Substitutions in a nanobody against an Actinomycetota heavy metal transporter

The target was a heavy metal transporter from Actinomycetota, possibly a single domain of it: MSEQQWSATGLTCGHCSQSVTKNLSALAGVTSVNIDVKPDEASHITTIADRDLSADEVFGALRASGNYVLVR

The starting binder was this nanobody, numbered sequentially rather than by an antibody scheme: EVQLVESGGGLVQPGRSLTLSCAASGFTSGKWLMTWYRQAPGKQRELVAFIIGASIVSADSVKGRFTISRDNAKNSIYLQMNSLRPEDTALYYCAAVRRNYDDDDDLEDYWGQGTQVTVSS

The two are predicted to dock like this:
Amino acid sequence: MSEQQWSATGLTCGHCSQSVTKNLSALAGVTSVNIDVKPDEASHITTIADRDLSADEVFGALRASGNYVLVR
Amino acid sequence: EVQLVESGGGLVQPGRSLTLSCAASGFTSGKWLMTWYRQAPGKQRELVAFIIGASIVSADSVKGRFTISRDNAKNSIYLQMNSLRPEDTALYYCAAVRRNYDDDDDLEDYWGQGTQVTVSS
Repeated sequence: MSEQQWSATGLTCGHCSQSVTKNLSALAGVTSVNIDVKPDEASHITTIADRDLSADEVFGALRASGNYVLVR
Repeated sequence: EVQLVESGGGLVQPGRSLTLSCAASGFTSGKWLMTWYRQAPGKQRELVAFIIGASIVSADSVKGRFTISRDNAKNSIYLQMNSLRPEDTALYYCAAVRRNYDDDDDLEDYWGQGTQVTVSS
């Protein structure tokens, strides 16, 4: 299992995290998604998957959920 | 100037197939996030599939039936839709977003006008 940490801005509420969780879970091999939503700063996203996820696919899943920005 | 033009929609019977095309101009689509969305009347817009770099993702509702692909020579993406069902009836449109990992949250989305797909016997 691969555990990765991501940071994203723009998430503001629980509805945001449900959408993001749904779309991140659609990525192949993802088994768990946890989001620590921080409305006024970058939120922390933890993914657990059976492979390393690329920043590109994570960005795609975030953008499909809303106007969220992956931060390095 | 970025433009996206969809084509390939139409009226088809259940169980049949269609291929949608999204022709891009004004940018090289292979480096951008390219997404197919659909929206049925009275429903919220729904993700269908996206492609970015080598990564392809399809929504669970269409997984195994719809496939997104890219032809870099034509600067186009496609949606192959197989085993169509009446619930797939919607306006299908493509969107493009430049990949950007900085703090600027004013990323600009580009949208096509859409192509109607109607699945009815």

No experiment stands behind these structures or binding outcomes; all are computed predictions.

Swapping in lysine for the binder's Ile52 and phenylalanine for its Tyr101 left a weaker predicted binder than the starting design. Ile52, in CDR2, had rested against the target's Asp56 and Phe59. Tyr101, in CDR3, had lain among the target's Ala55, Phe59, Leu70 and Arg72 and hydrogen-bonded to Asp56. The variant could not be placed reliably on the target. Either the added charge or the missing hydroxyl might have been responsible. The starting design remained the incumbent, the best so far and the basis for the next variant.

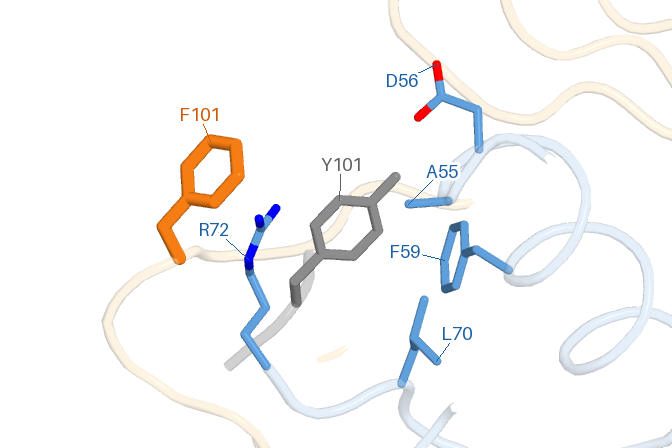
Phenylalanine (orange) in place of Tyr101 (gray), with the variant laid onto the earlier pose and target residues Ala55, Asp56, Phe59, Leu70 and Arg72 in blue. Each close-up shows one of several predicted models, with close polar atoms joined by dashes; a bond that most other predictions lack is treated as absent in the text.

Proline in place of the binder's Asp106: essentially no change in predicted binding. Neither residue made lasting contact with the target, which probably explains why this part of CDR3 tolerated both a lost charge and a more restricted backbone. The substitution was not kept.

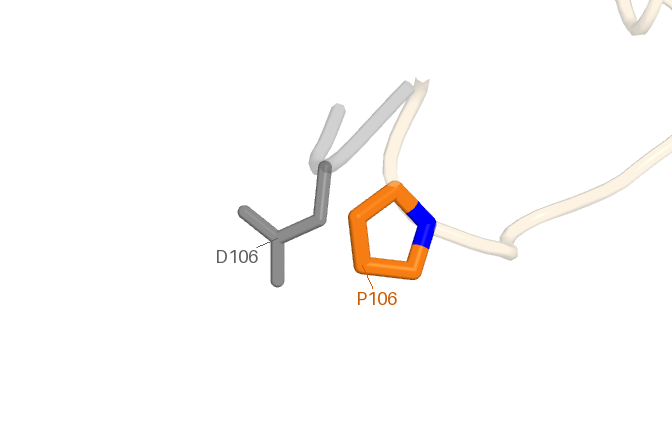
Proline in place of Asp106, with no target residue near enough to be drawn.

Given glycine in place of the binder's Asp109, the expected binding was about unaltered. This CDR3 aspartate had formed a salt bridge with the target's Arg63. Glycine offered no steady contact, and the binder's Leu107 also came away from the target's Phe59 and Arg63. A new salt bridge between the binder's Asp102 and the target's Arg72 may have offset those losses. The incumbent kept Asp109.

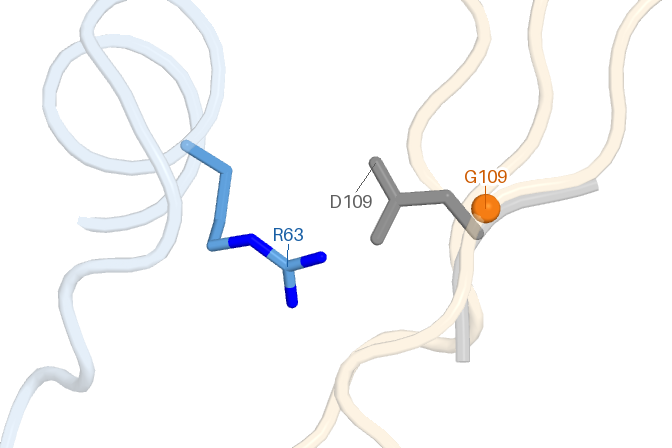
Glycine in place of Asp109, beside the target's Arg63.

With threonine in place of the binder's Val57 and serine in place of its Asp103, the variant's predicted affinity was higher than the incumbent's. Thr57, in CDR2, met the target's Ala26 and Leu27 just as valine had, offering a similar shape with a hydroxyl replacing a methyl group. Position 103, in CDR3, went from grazing the target's Val71 to grazing Val69, while the binder's neighbouring Asp102 settled against the target's Arg72 and hydrogen-bonded to its backbone. This variant alone could not apportion the gain. Both substitutions entered the new incumbent.

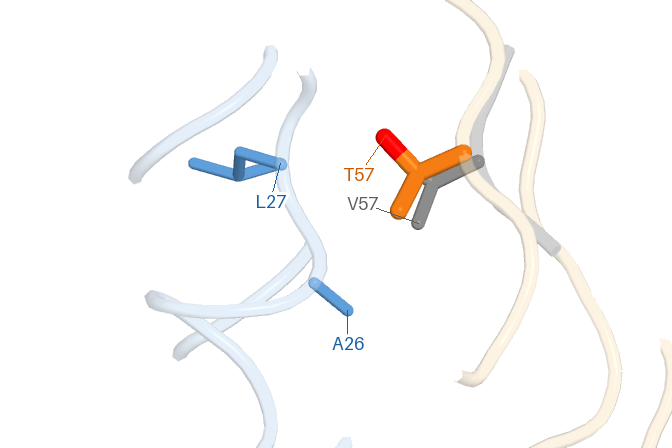
Threonine in place of Val57, with the target's Ala26 and Leu27.

Should valine be adopted in place of the binder's Arg99, the prediction ran, the target would be held more tightly. The CDR3 arginine had leaned on the target's Asp56 and formed a salt bridge with it. Valine instead met the target's Phe59, a natural partner for a nonpolar side chain, and the binder's Lys31 took over the pairing with Asp56. The binder's Tyr37 gained a hydrogen bond to the target's Arg63 backbone, although its Ile52 lost Phe59 and its Asp102 lost Arg72. The benefit plausibly came from placing a hydrophobic group by the aromatic ring while the acid still had a partner. Val99 was carried forward.

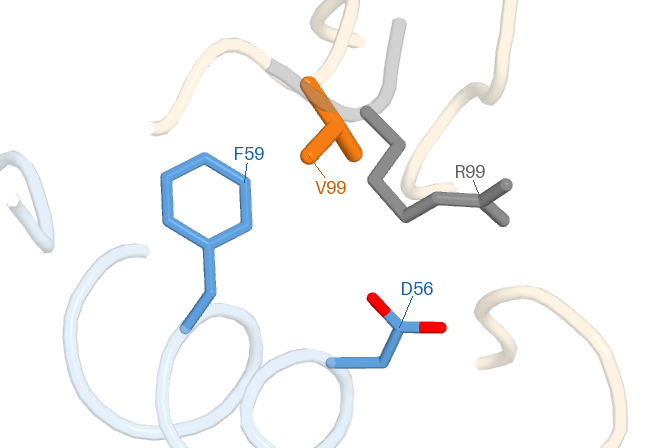
Valine in place of Arg99, with the target's Asp56 and Phe59.

Swapping in valine for the binder's Ile52 made the nanobody a stronger predicted binder. Both side chains sat against the target's Asp56, valine being smaller by one carbon. Elsewhere contacts were only lost: hydrogen bonds from the binder's Tyr37 and Tyr101 to the target's backbone at Arg63 and Arg72, respectively, and a contact between the binder's Asp104 and the target's Thr9. A smaller residue may have fitted more easily, but the contacts did not explain the gain. Val52 joined the incumbent.

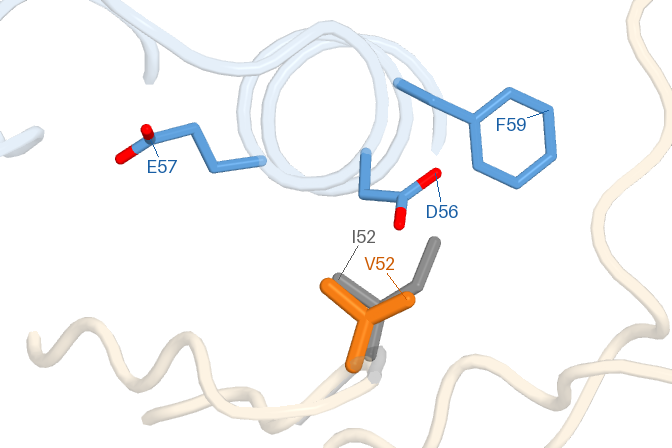
Valine in place of Ile52, near the target's Asp56, Glu57 and Phe59.

Threonine in place of the binder's Tyr101: a far worse binder, by prediction. The tyrosine had fitted against the target's Ala55, Phe59, Leu70 and Arg72, with hydrogen bonds to the backbone of Ala55 and Asp56 and to the Asp56 side chain. Threonine merely brushed Arg72. The binder's Leu107 also lost the target's Val69, while its Val97 picked up Arg63. Threonine has a hydroxyl too, but was presumably too short to deliver it or to fill the space of the ring. Tyr101 stayed.

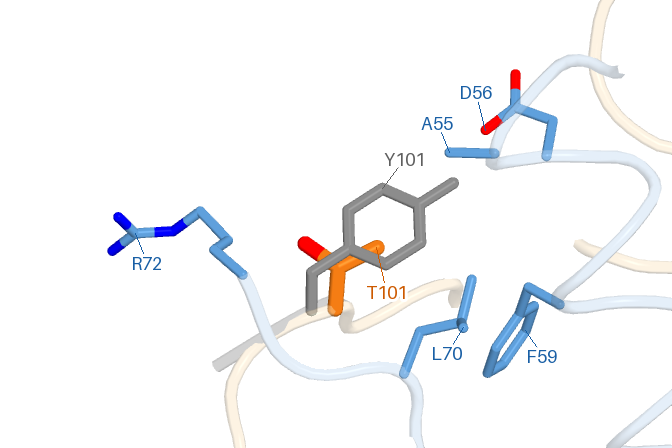
Threonine in place of Tyr101, among the target's Ala55, Asp56, Phe59, Leu70 and Arg72.

Given histidine in place of the binder's Phe50, binding was expected to be greatly diminished. This CDR2 phenylalanine had covered the target's Leu27, Glu57, Gly60 and Ala61. Histidine retained only Gly60, adding a hydrogen bond to its backbone. The binder's Leu33, Tyr37 and Leu47 lost touch with the target's Gly60, Ala64 and Asn23, respectively, though its Ser55 and Tyr101 gained contacts. Glycine and alanine leave a flat patch on a helix, which probably suited a broad nonpolar ring better than a smaller, polar one. The variant was dropped.

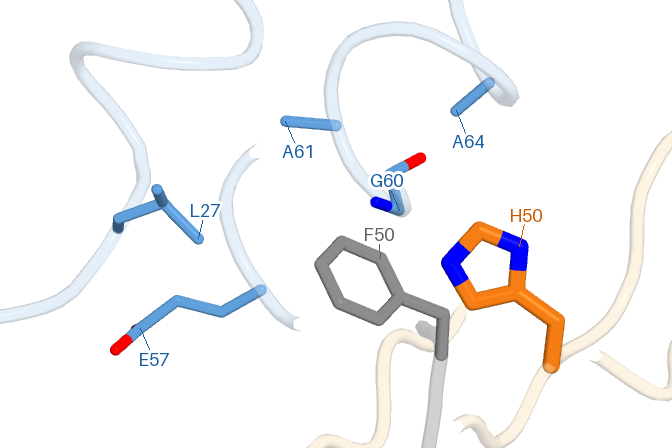
Histidine in place of Phe50, facing the target's Leu27, Glu57, Gly60, Ala61 and Ala64.

For the variant with asparagine in place of the binder's Phe50 and arginine in place of its Ser55, computed affinity was far lower than the incumbent's. The ring over the target's Gly60 and Ala61 was gone, and a long, charged side chain replaced a CDR2 serine that had only skimmed the target's Ser54 and Glu57. No dependable binding arrangement emerged, so there were no new contacts from which to divide the blame. Neither substitution was retained.

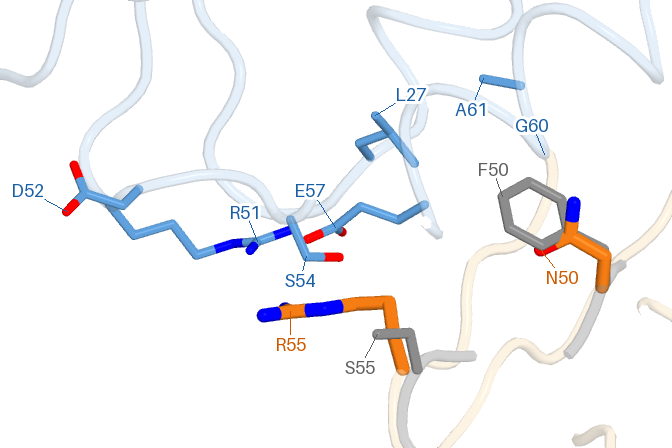
Asparagine in place of Phe50 and arginine in place of Ser55, laid onto the earlier pose near target residues including Leu27, Ser54, Glu57, Gly60 and Ala61.

With isoleucine adopted in place of the binder's Leu107, the target was predicted to be held about equally tightly. The CDR3 leucine had touched the target's Phe59, Arg63 and Val69, and isoleucine kept Arg63 and Val69. Losing Phe59 apparently cost little, perhaps because other binder residues already surrounded that ring. The incumbent continued with leucine.

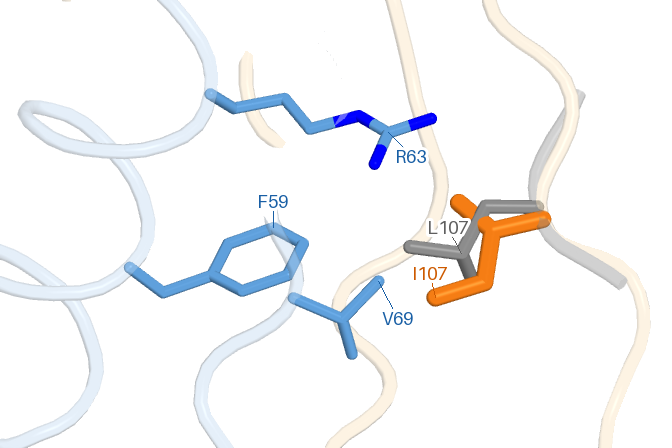
Isoleucine in place of Leu107, with the target's Phe59, Arg63 and Val69.

Swapping in aspartate for the binder's Leu33 left a much weaker predicted binder. Leu33, in CDR1, had nestled against Phe59, Gly60 and Arg63 on the target helix, and the variant had no well-defined position on the target. Burying a carboxylate against a largely nonpolar surface means stripping away its water, a cost that the nearby Arg63 presumably could not repay. Leu33 was kept.

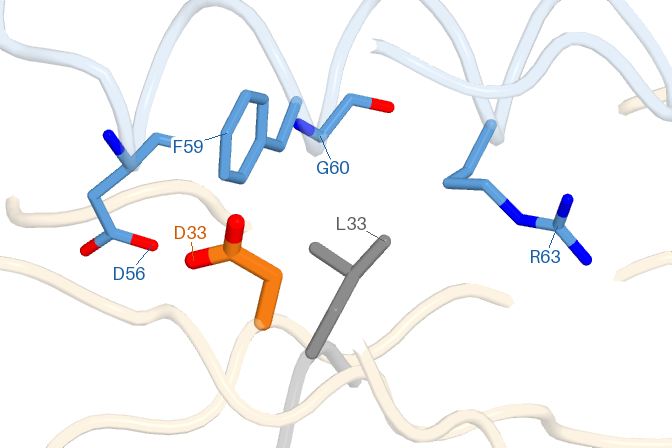
Aspartate in place of Leu33, with the target's Asp56, Phe59, Gly60 and Arg63.

Valine in place of the binder's Thr57, restoring the starting residue: a far worse predicted binder. Threonine had reached the target's Ala26 and Leu27, whereas valine now met only Leu27. The binder's Leu47 lost the target's Asn23, and its Leu107 lost Val69. This reversal isolated position 57 and showed that threonine mattered in the incumbent, whatever Ser103 contributed. Its hydroxyl may suit a partly exposed site, although no hydrogen bond from it to the target appeared. Thr57 remained.

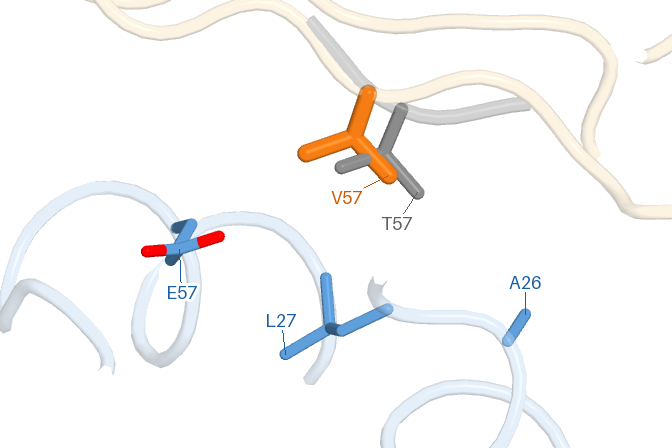
Valine in place of Thr57, near the target's Ala26, Leu27 and Glu57.

Given lysine in place of the binder's Val52, the expected binding fell sharply. Where valine had simply rested against the target's Asp56, lysine formed a salt bridge with it, but the binder's Lys31 lost its own bridge to that residue. The nanobody also shifted: its Leu33 left the target's Phe59 and met Asp56, and its Tyr37 moved onto Gly60. The new charge pair seems to have displaced an existing one and disturbed the hydrophobic fit. The incumbent kept Val52.

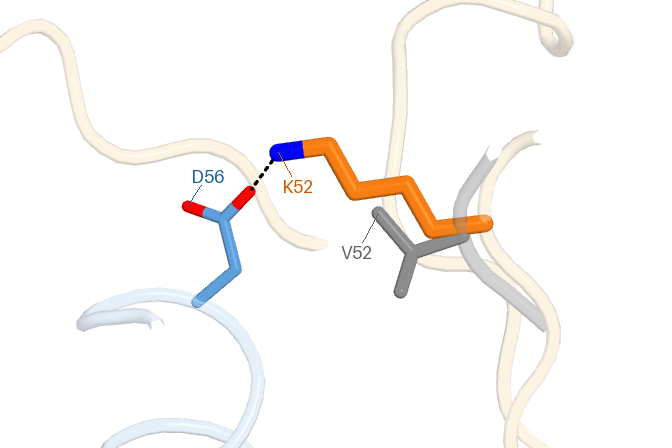
Lysine in place of Val52 beside the target's Asp56, with the old binder laid onto the new pose.

With tryptophan in place of the binder's Thr57, modelled affinity was much lower than the incumbent's. Tryptophan preserved the contacts with the target's Ala26 and Leu27 and added a hydrogen bond to the Asn23 backbone, and the binder's Tyr101 gained a backbone hydrogen bond with the target's Arg72. However, the binder's Leu47 and Phe50 parted from the target's Asn23 and Leu27, respectively. The bulky indole probably made its contacts at its neighbours' expense. It was not carried forward.

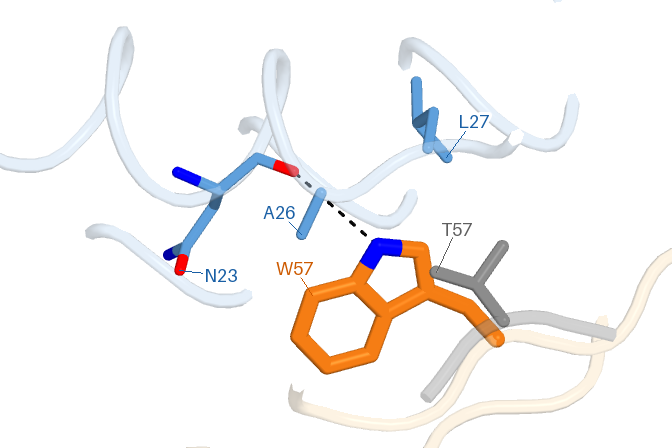
Tryptophan in place of Thr57, with the target's Asn23, Ala26 and Leu27.

Were asparagine alone adopted in place of the binder's Phe50, the target would, by prediction, be held more weakly. Like histidine, it touched only the target's Gly60 and hydrogen-bonded to that backbone, and the same contacts of the binder's Leu33, Tyr37 and Leu47 disappeared. Gains elsewhere, including a salt bridge from the binder's Asp60 to the target's Lys22, may have softened the loss. The drop was smaller than when arginine at binder position 55 had accompanied it, suggesting that the arginine had added harm in that pairing. Phe50 stayed.

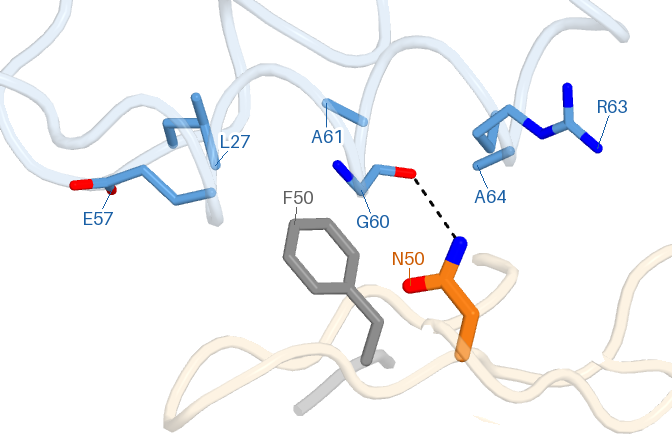
Asparagine in place of Phe50, facing the target's Leu27, Glu57, Gly60, Ala61, Arg63 and Ala64.

Swapping in arginine for the binder's Thr57 and valine for its Asn100 gave a far weaker predicted binder. Arg57 kept the target's Leu27 but not Ala26, while position 100, in CDR3, stayed only marginally in touch with the target's Phe59 and Val69. The binder's Tyr37, Leu47 and Phe50 all lost contacts, though its Ser55 and Asp102 gained some. The losses resembled those seen with tryptophan and hinted at crowding around position 57, but a contribution from Val100 could not be excluded. Both substitutions were discarded.

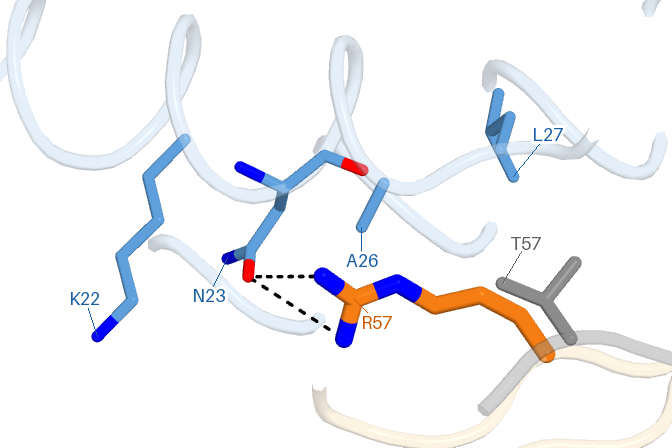
Arginine in place of Thr57, near the target's Lys22, Asn23, Ala26 and Leu27.

Tyrosine in place of the binder's Arg98: a worse binder, as computed. Both residues made only glancing contact with the target's Phe59, so the contacts did not account for the decline. An effect on the shape of CDR3 was one possibility. Arg98 was retained.

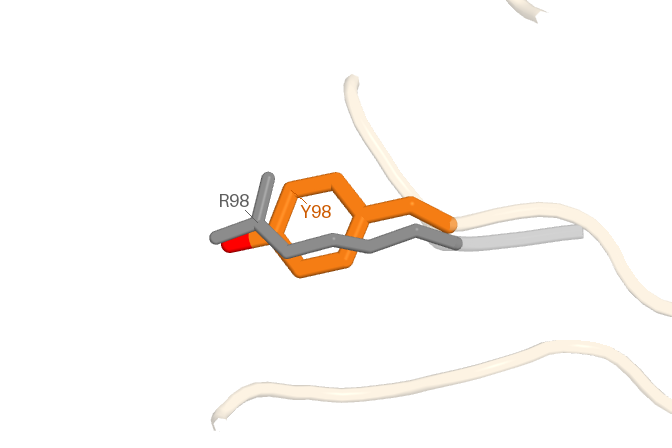
Tyrosine in place of Arg98, with no target residue close enough to be shown.

Given proline in place of the binder's Tyr101, binding was expected to be much diminished. The tyrosine had hydrogen-bonded to the target's Ala55 and Asp56 and lain against Phe59, Leu70 and Arg72, whereas the variant found no convincing placement. Proline lacks both the aromatic ring and the hydroxyl, and may also have distorted the loop. The incumbent was unchanged.

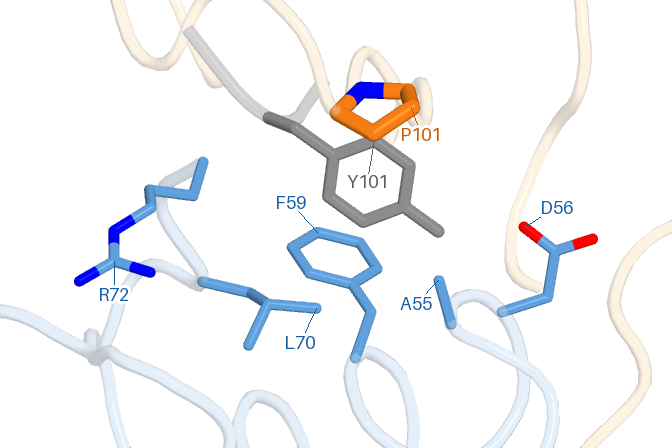
Proline in place of Tyr101, with the target's Ala55, Asp56, Phe59, Leu70 and Arg72.

The best design overall carried valine in place of Ile52, threonine in place of Val57, valine in place of Arg99 and serine in place of Asp103. It was predicted to bind far better than the starting nanobody, with moderate confidence in its modelled interface.

Its sequence was: EVQLVESGGGLVQPGRSLTLSCAASGFTSGKWLMTWYRQAPGKQRELVAFIVGASITSADSVKGRFTISRDNAKNSIYLQMNSLRPEDTALYYCAAVRVNYDSDDDLEDYWGQGTQVTVSS

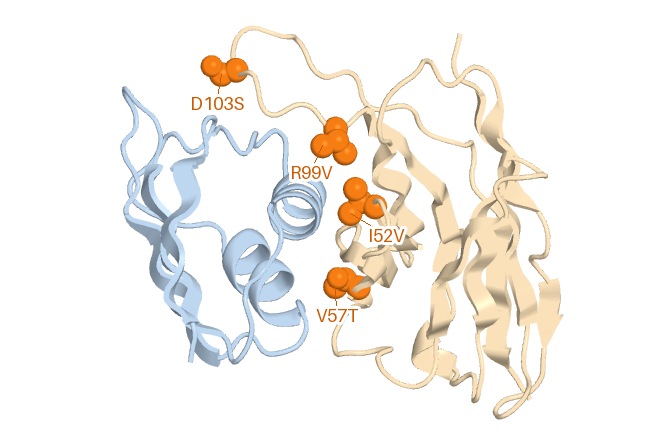
The whole final complex, with the target pale blue, the binder pale orange and the side chains that differ from the start as orange spheres.

Against this target, the predictions favored a binder that covered the helix from Ala55 to Ala64 with largely nonpolar side chains. On the binder, that meant tyrosine at 101 for its combination of ring and hydrogen bonds, phenylalanine at 50 over the target's Gly60 and Ala61, and leucine at 33 and valine at 99 against the target's Phe59. Compact residues were preferred alongside them: valine at binder position 52, and threonine at 57 against the target's Ala26 and Leu27. The binder's Lys31, Glu46 and Asp109 paired with the target's Asp56, Lys22 and Arg63, respectively, although Asp109, like Asp106 and Leu107, tolerated the replacement tried.

The predictions disfavored aspartate at binder position 33, smaller polar residues at 50, lysine at 52, bulk or a return to valine at 57, tyrosine at 98 and small residues at 101. A new hydrogen bond or salt bridge at 50, 52 or 57 did not improve predicted binding when the surrounding nonpolar contacts were lost with it.